The target is the bacterial UPF0758 protein YkfG.

Target sequence: MKQLSFLPGEMTPQDRRLIQRALRALDRHLHEPGVAFTSTHAVREWLRLHMAALEREEFRVLYLDNQNQLIAHETLFTGTINRTEVHPREVVKRALHFNAAAVILAHNHPSGETTPSQADKTLTQRLVQVLQLVDIRVPDHLIVGGRQIYSFAEHGLL

Starting minibinder: MSELERLEAELAVLEAEFAVAHGEYLRAKREGRDPGEIERLKRKSIAILLRVLETEYQIERAQQ

Co-folded model of the target and the binder:
């Protein structure tokens, strides 16, 4: 096993690639189901690790139990979000499959802009309405743009 | 009757059925009825809701 340099300005490209591979492997291990989402900080850090560098838009759902622990997460759609591409029926079916008590909605903007579009707002309102009918809470919808995160809840949109 | 007209008629029926079933579920919860019955009513309302959502999706696809 090669010993890695700890002086950042002196790392070779090969050392940087090795470190990135190790961090990705560790990230996969640490972010398996069962991670506790007991604070908004933990959720935001999780999203930064998983979504900030994505090159395409993804819409993800994080399924939580009654204690706000992460049960599972899924990418339900890749591509520009509109009402015909994220289907409330599928969100409901998957949330029921996991026996979720709550879901956090998340997607990214590769541009780095985090302001929600009208389509984002309309989809969120519809998902909240439908999930409430099956007694599933939606604590937030978070938009990731690089290191910036926009919270619907903090802006009164939830 | 066109496919779109048929789907819209089906949606109206399903929405009416959902309103009744969901109302029964909410009433049972409010009255504190038997937990097993509340769960049955909840599952009944969910089944109809999924049909509503599927029919809405089919309407959107028929319009594309």

All structures, and all gains or losses in binding, are computed rather than measured.

The first variant changes His22 to Tyr and Asp34 to Pro on the binder, and predicted affinity falls far below that of the starting design, which remains our template, the best design so far. His22, on helix 1, only grazes the target's Leu133, and Asp34 sits in a loop with no lasting contact. The variant cannot be placed reliably on the target, so the contacts do not tell us whether the larger ring or the stiffer loop is responsible.

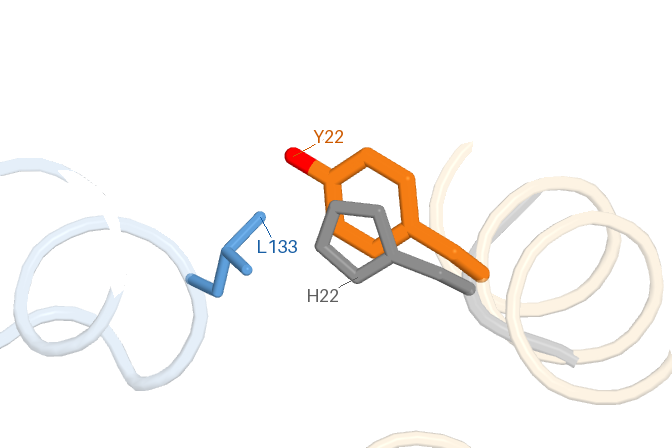
His22 to Tyr, overlaid on the template pose, with the old side chain gray, the new one orange and target Leu133 blue. The close-ups each come from a single predicted structure, whose polar contacts are dashed; only those that persist from model to model count as bonds in the text.

The predicted effect of Phe18 to His, His22 to Tyr and Ala62 to Leu on binding is negative. In the template, Phe18 rests against target Leu133. The binder now sits differently, with His18 hydrogen bonding to target Gln129, both new rings lying against target Gln125, and position 62 still off the interface. These more polar partners may be a poor exchange for the leucine.

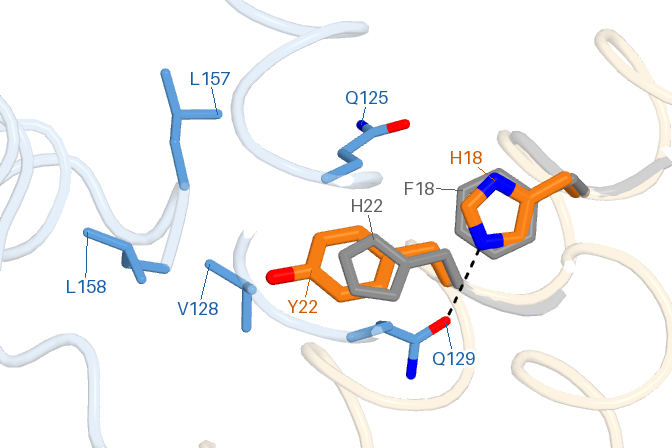
His22 to Tyr and Phe18 to His near target Gln125, Val128 and Gln129, with the template overlaid on the new pose.

After Glu8 to Arg and Leu50 to Gln, the modelled interface is plausibly much less stable. Glu8 has no regular partner, whereas Leu50, on helix 2, lies against the target's Val92 and Lys93. No dependable pose emerges, and I suspect the polar amide, which is costly to bury where a leucine used to fit.

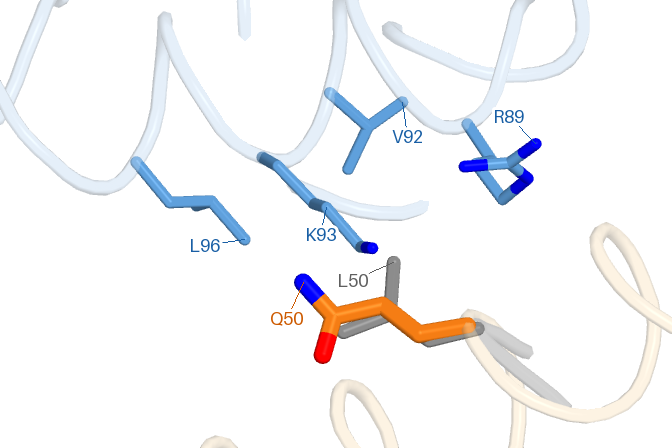
Leu50 to Gln among target Arg89, Val92, Lys93 and Leu96.

Here we examine His22 to Leu, Glu54 to Tyr and Gln64 to Thr. Predicted binding is greatly diminished. Glu54 forms a salt bridge with target Arg89, while His22 and Gln64 merely brush the target. A bulky tyrosine might crowd that arginine, but without a credible model of the complex I cannot separate the three mutations.

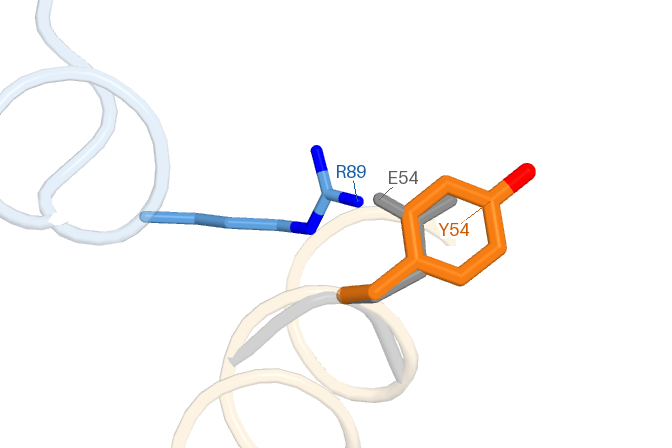
Glu54 to Tyr beside target Arg89, overlaid on the template pose.

With Phe18 to His, His22 to Tyr and Glu60 to Ala, computed affinity drops steeply. The same helix 1 pair still found a pose when it came with Ala62 to Leu, and now it finds no convincing one. That suggests a contribution from Glu60, whose salt bridge to target Arg83 an alanine cannot make.

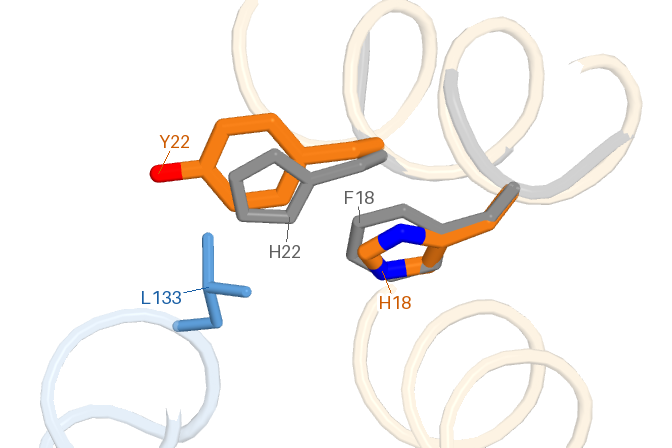
His22 to Tyr and Phe18 to His beside target Leu133, overlaid on the template pose.

The expected effect of Phe18 to His, Leu49 to Tyr and Arg61 to Lys on binding is strongly negative. Phe18 and Leu49 meet target Leu133 from different helices, while Arg61 has no settled contact. Putting more polar rings on both sides of that leucine probably spoils a shared hydrophobic patch, and the binder's position becomes uncertain.

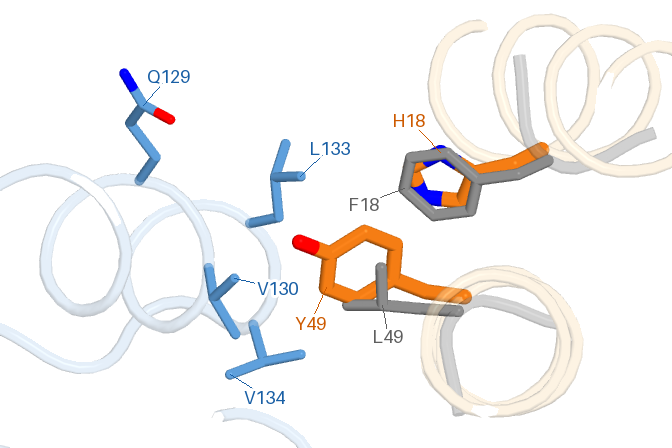
Leu49 to Tyr and Phe18 to His with target Gln129, Val130, Leu133 and Val134.

Following Phe18 to Leu, Lys42 to Arg and Leu49 to Ala, the interface is predicted to be far less stable. Arginine keeps the charge with which Lys42 pairs with target Asp135, and Leu18 is still hydrophobic. There is no trustworthy pose to inspect, but my guess is that Ala49 leaves a gap over target Leu133.

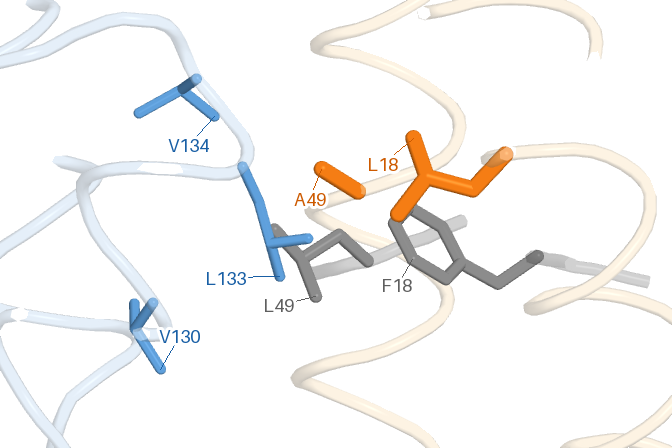
Leu49 to Ala and Phe18 to Leu with target Val130, Leu133 and Val134.

Next come Tyr25 to Asn, Leu50 to Ser and Glu60 to His, which sharply diminish modelled binding. The original residues span the site: Tyr25 hydrogen bonds to target Asp135, Leu50 covers target Val92, and Glu60 pairs with target Arg83. No clear docking survives, perhaps because serine is too small and polar to replace the leucine and the acidic charge goes as well.

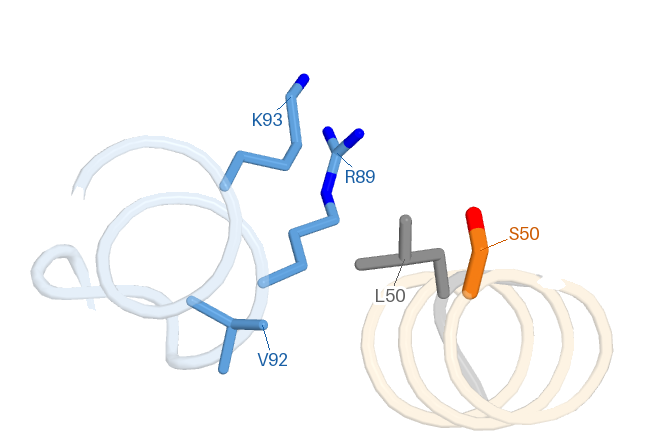
Leu50 to Ser facing target Arg89, Val92 and Lys93.

For Leu49 to Arg, Glu56 to Gly and Glu60 to Gly, predicted affinity is far below the template's. The glutamates had paired with the target's Arg126 and Arg83, respectively, and Leu49 with its Leu133. The variant has no well-defined pose. A charge facing that hydrophobic surface is probably costly, and two glycines a turn apart may also loosen helix 2.

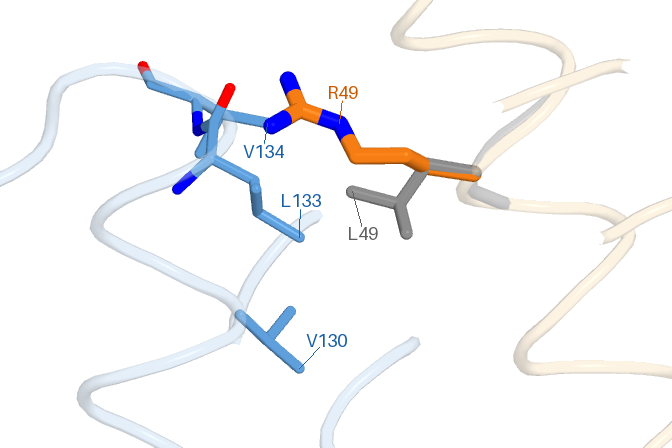
Leu49 to Arg near target Val130, Leu133 and Val134, overlaid on the template pose.

Together, Phe18 to Val, His22 to Ile and Glu60 to Trp have a strongly negative effect on computed binding. Valine has less reach toward target Leu133, and tryptophan puts a large neutral ring where a carboxylate met target Arg83. Either could matter, but the complex is too uncertain to say.

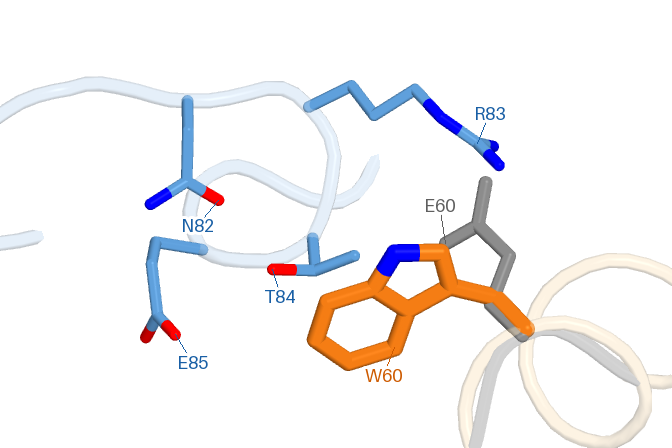
Glu60 to Trp near target Asn82, Arg83, Thr84 and Glu85, overlaid on the template pose.

The interface after His22 to Tyr and Leu50 to Gln is expected to be much less stable. His22 has only a glancing contact with target Leu133, so the loss of leucine against target Val92 and Lys93 is the easier explanation. Still, both mutations have appeared in other losing variants, and no reliable pose distinguishes them.

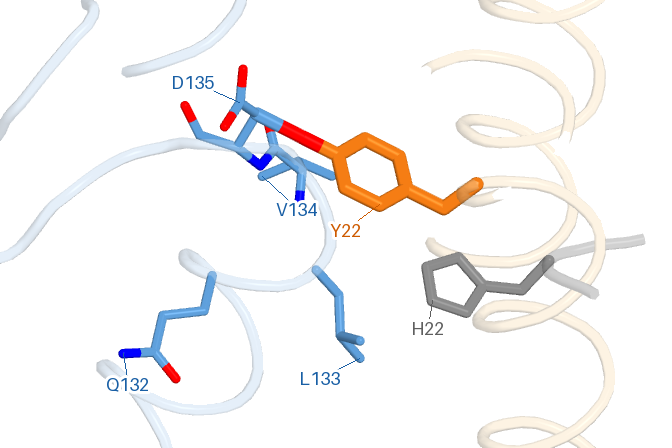
His22 to Tyr with target Gln132, Leu133, Val134 and Asp135.

Now consider Phe18 to Tyr, Lys42 to Gln and Leu53 to Phe. Predicted binding is severely diminished, with no settled placement. Leu53 nestles among the target's Pro88, Arg89 and Val130, where a rigid ring may not fit. The variant also removes the charge facing target Asp135 and adds a hydroxyl to the ring that met target Leu133.

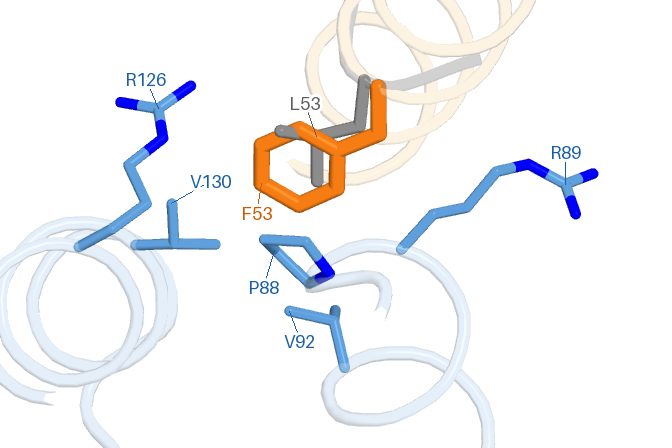
Leu53 to Phe among target Pro88, Arg89, Val92 and Val130, overlaid on the template pose.

With Tyr25 to His and Leu50 to Gln, modelled affinity decreases greatly. The mutations alter the hydrogen-bonding partner of target Asp135 and the cover over target Val92, and again the binder cannot be placed. Every variant with a polar residue at 50 has fared badly, whatever accompanies it, which points to a need for hydrophobic packing there.

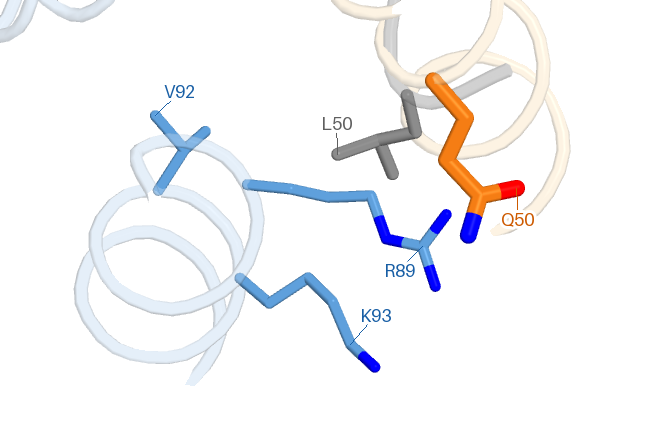
Leu50 to Gln beside target Arg89, Val92 and Lys93.

The predicted effect of Glu54 to Gly and Tyr57 to His on binding is positive, and this variant becomes the template. His57 keeps the tyrosine's packing against target His87 and adds a hydrogen bond to it. Gly54 gives up the salt bridge and scarcely reaches target Arg89, which now hydrogen bonds to the binder's backbone at Leu50. Removing the side chain may let the arginine approach the helix, though either mutation could account for the gain.

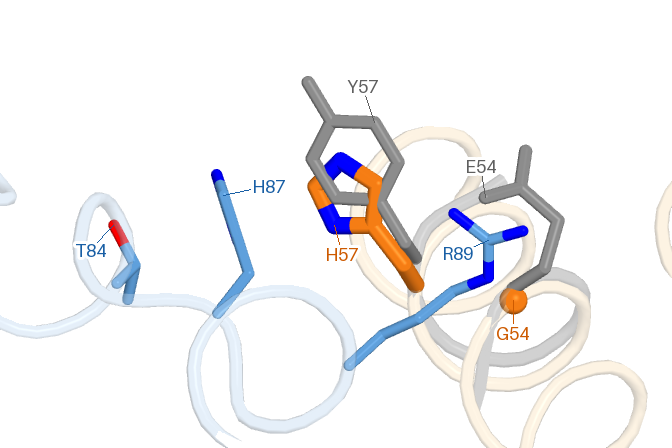
Tyr57 to His and Glu54 to Gly with target Thr84, His87 and Arg89.

After Phe18 to Ile, Tyr25 to Asn and Glu56 to Leu on this new template, the modelled interface is plausibly far more stable, and all three are carried forward. Ile18 reaches target Val134 as well as Leu133. Asn25 lets go of target Asp135, and Leu56 trades a salt bridge with target Arg126 for packing against target Gln129.

The binder also shifts. Its Glu15 now meets target Leu133, and its His22 lies on target Val134 and takes over the hydrogen bond to Asp135. Leu50 loses its backbone bond to target Arg89 and its contact with target Lys93, while His57 loses its bond to target His87 and engages the target's Glu85 and Arg126. I read the gain as a better fit around the hydrophobic patch, without crediting any single mutation.

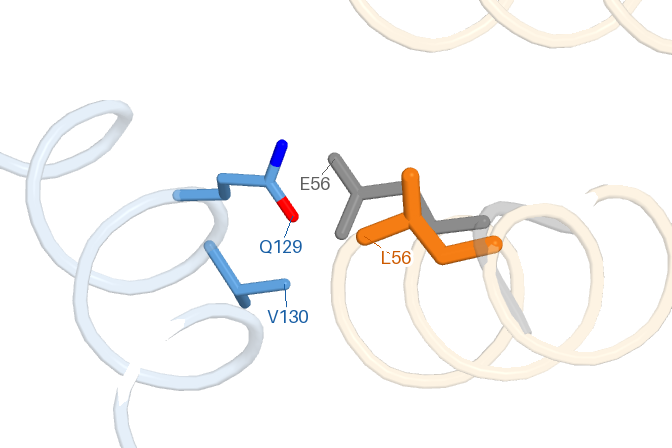
Glu56 to Leu near target Gln129 and Val130, with the previous template overlaid on the new pose.

Here the mutations are Ile18 to Phe, Ala19 to Ser and His57 to Tyr, and computed binding is greatly diminished, so the template stands. Ala19 has no persistent contact, and the other two changes restore starting residues, yet no firm pose results. The larger rings may not suit the shifted arrangement, in which Ile18 fits against target Leu133 and Val134 and His57 hydrogen bonds to target Glu85 and Arg126.

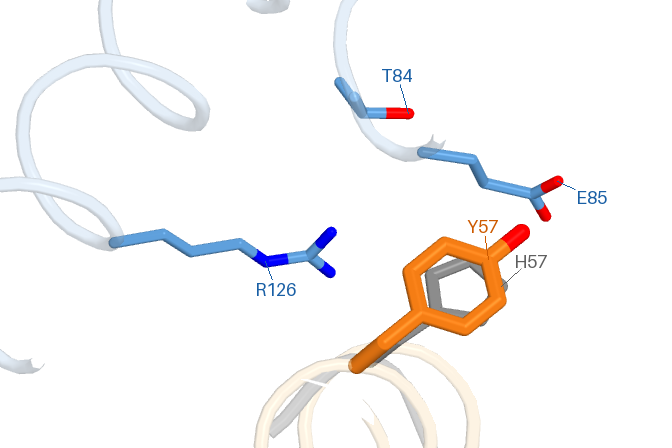
His57 to Tyr near target Thr84, Glu85 and Arg126, overlaid on the template pose.

With Lys42 to Val, Leu49 to Phe and Leu56 to Phe, predicted affinity falls far below the template's. Leu49 is by now surrounded by the target's Val92, Leu96, Val130, Leu133 and Val134, a pocket that phenylalanine may overfill. Valine cannot reproduce the hydrogen bonds from Lys42 to the target's Asn99 and Leu96 backbone, and Phe56 adds bulk by target Gln129. With no secure pose, the cause stays open.

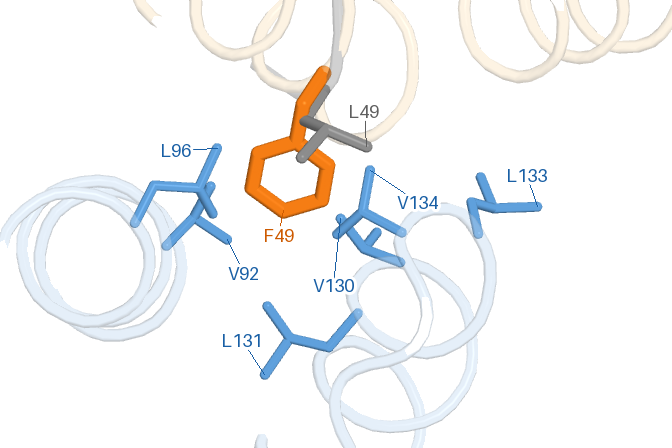
Leu49 to Phe among target Val92, Leu96, Val130, Leu133 and Val134, overlaid on the template pose.

The best design therefore carries Phe18 to Ile, Tyr25 to Asn, Glu54 to Gly, Glu56 to Leu and Tyr57 to His. It is predicted to bind far better than the starting design, and its interface is modelled with confidence.

Final sequence: MSELERLEAELAVLEAEIAVAHGENLRAKREGRDPGEIERLKRKSIAILLRVLGTLHQIERAQQ

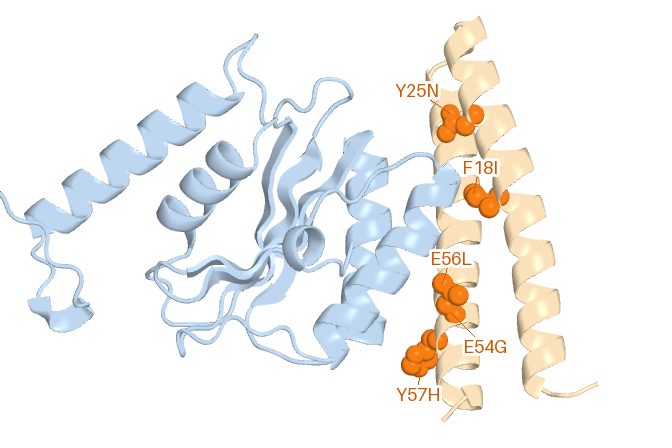
The final complex, with the target pale blue, the binder pale orange and the side chains that differ from the start as orange spheres.

Against YkfG, the predictions favor medium-sized aliphatic side chains over the target patch formed by Val92, Leu96, Val130, Leu133 and Val134. The binder's Leu49 sits at the centre, supported by Ile18, Ile46, Leu50, Val52 and Leu53. Around that core they favor well-placed polar groups: His22 at target Asp135, Lys42 at target Asn99 and the Leu96 backbone, His57 at target Glu85 and Arg126, and Glu60 at the same arginine. The starting salt bridges from binder positions 54 and 56 and the hydrogen bond from 25 can be given up, at least in the combinations that were kept.

The predictions disfavor variants with a tiny, charged or aromatic residue at binder position 49, a polar one at 50 or phenylalanine at 53, and those that replace His22, Lys42 or Glu60. Once the pose has shifted, they also disfavor restoring the large rings at 18 and 57. Every variant carries several mutations, so these preferences are inferred from combinations, and they are firmest where the pattern repeats, as it does for Leu49 and Leu50.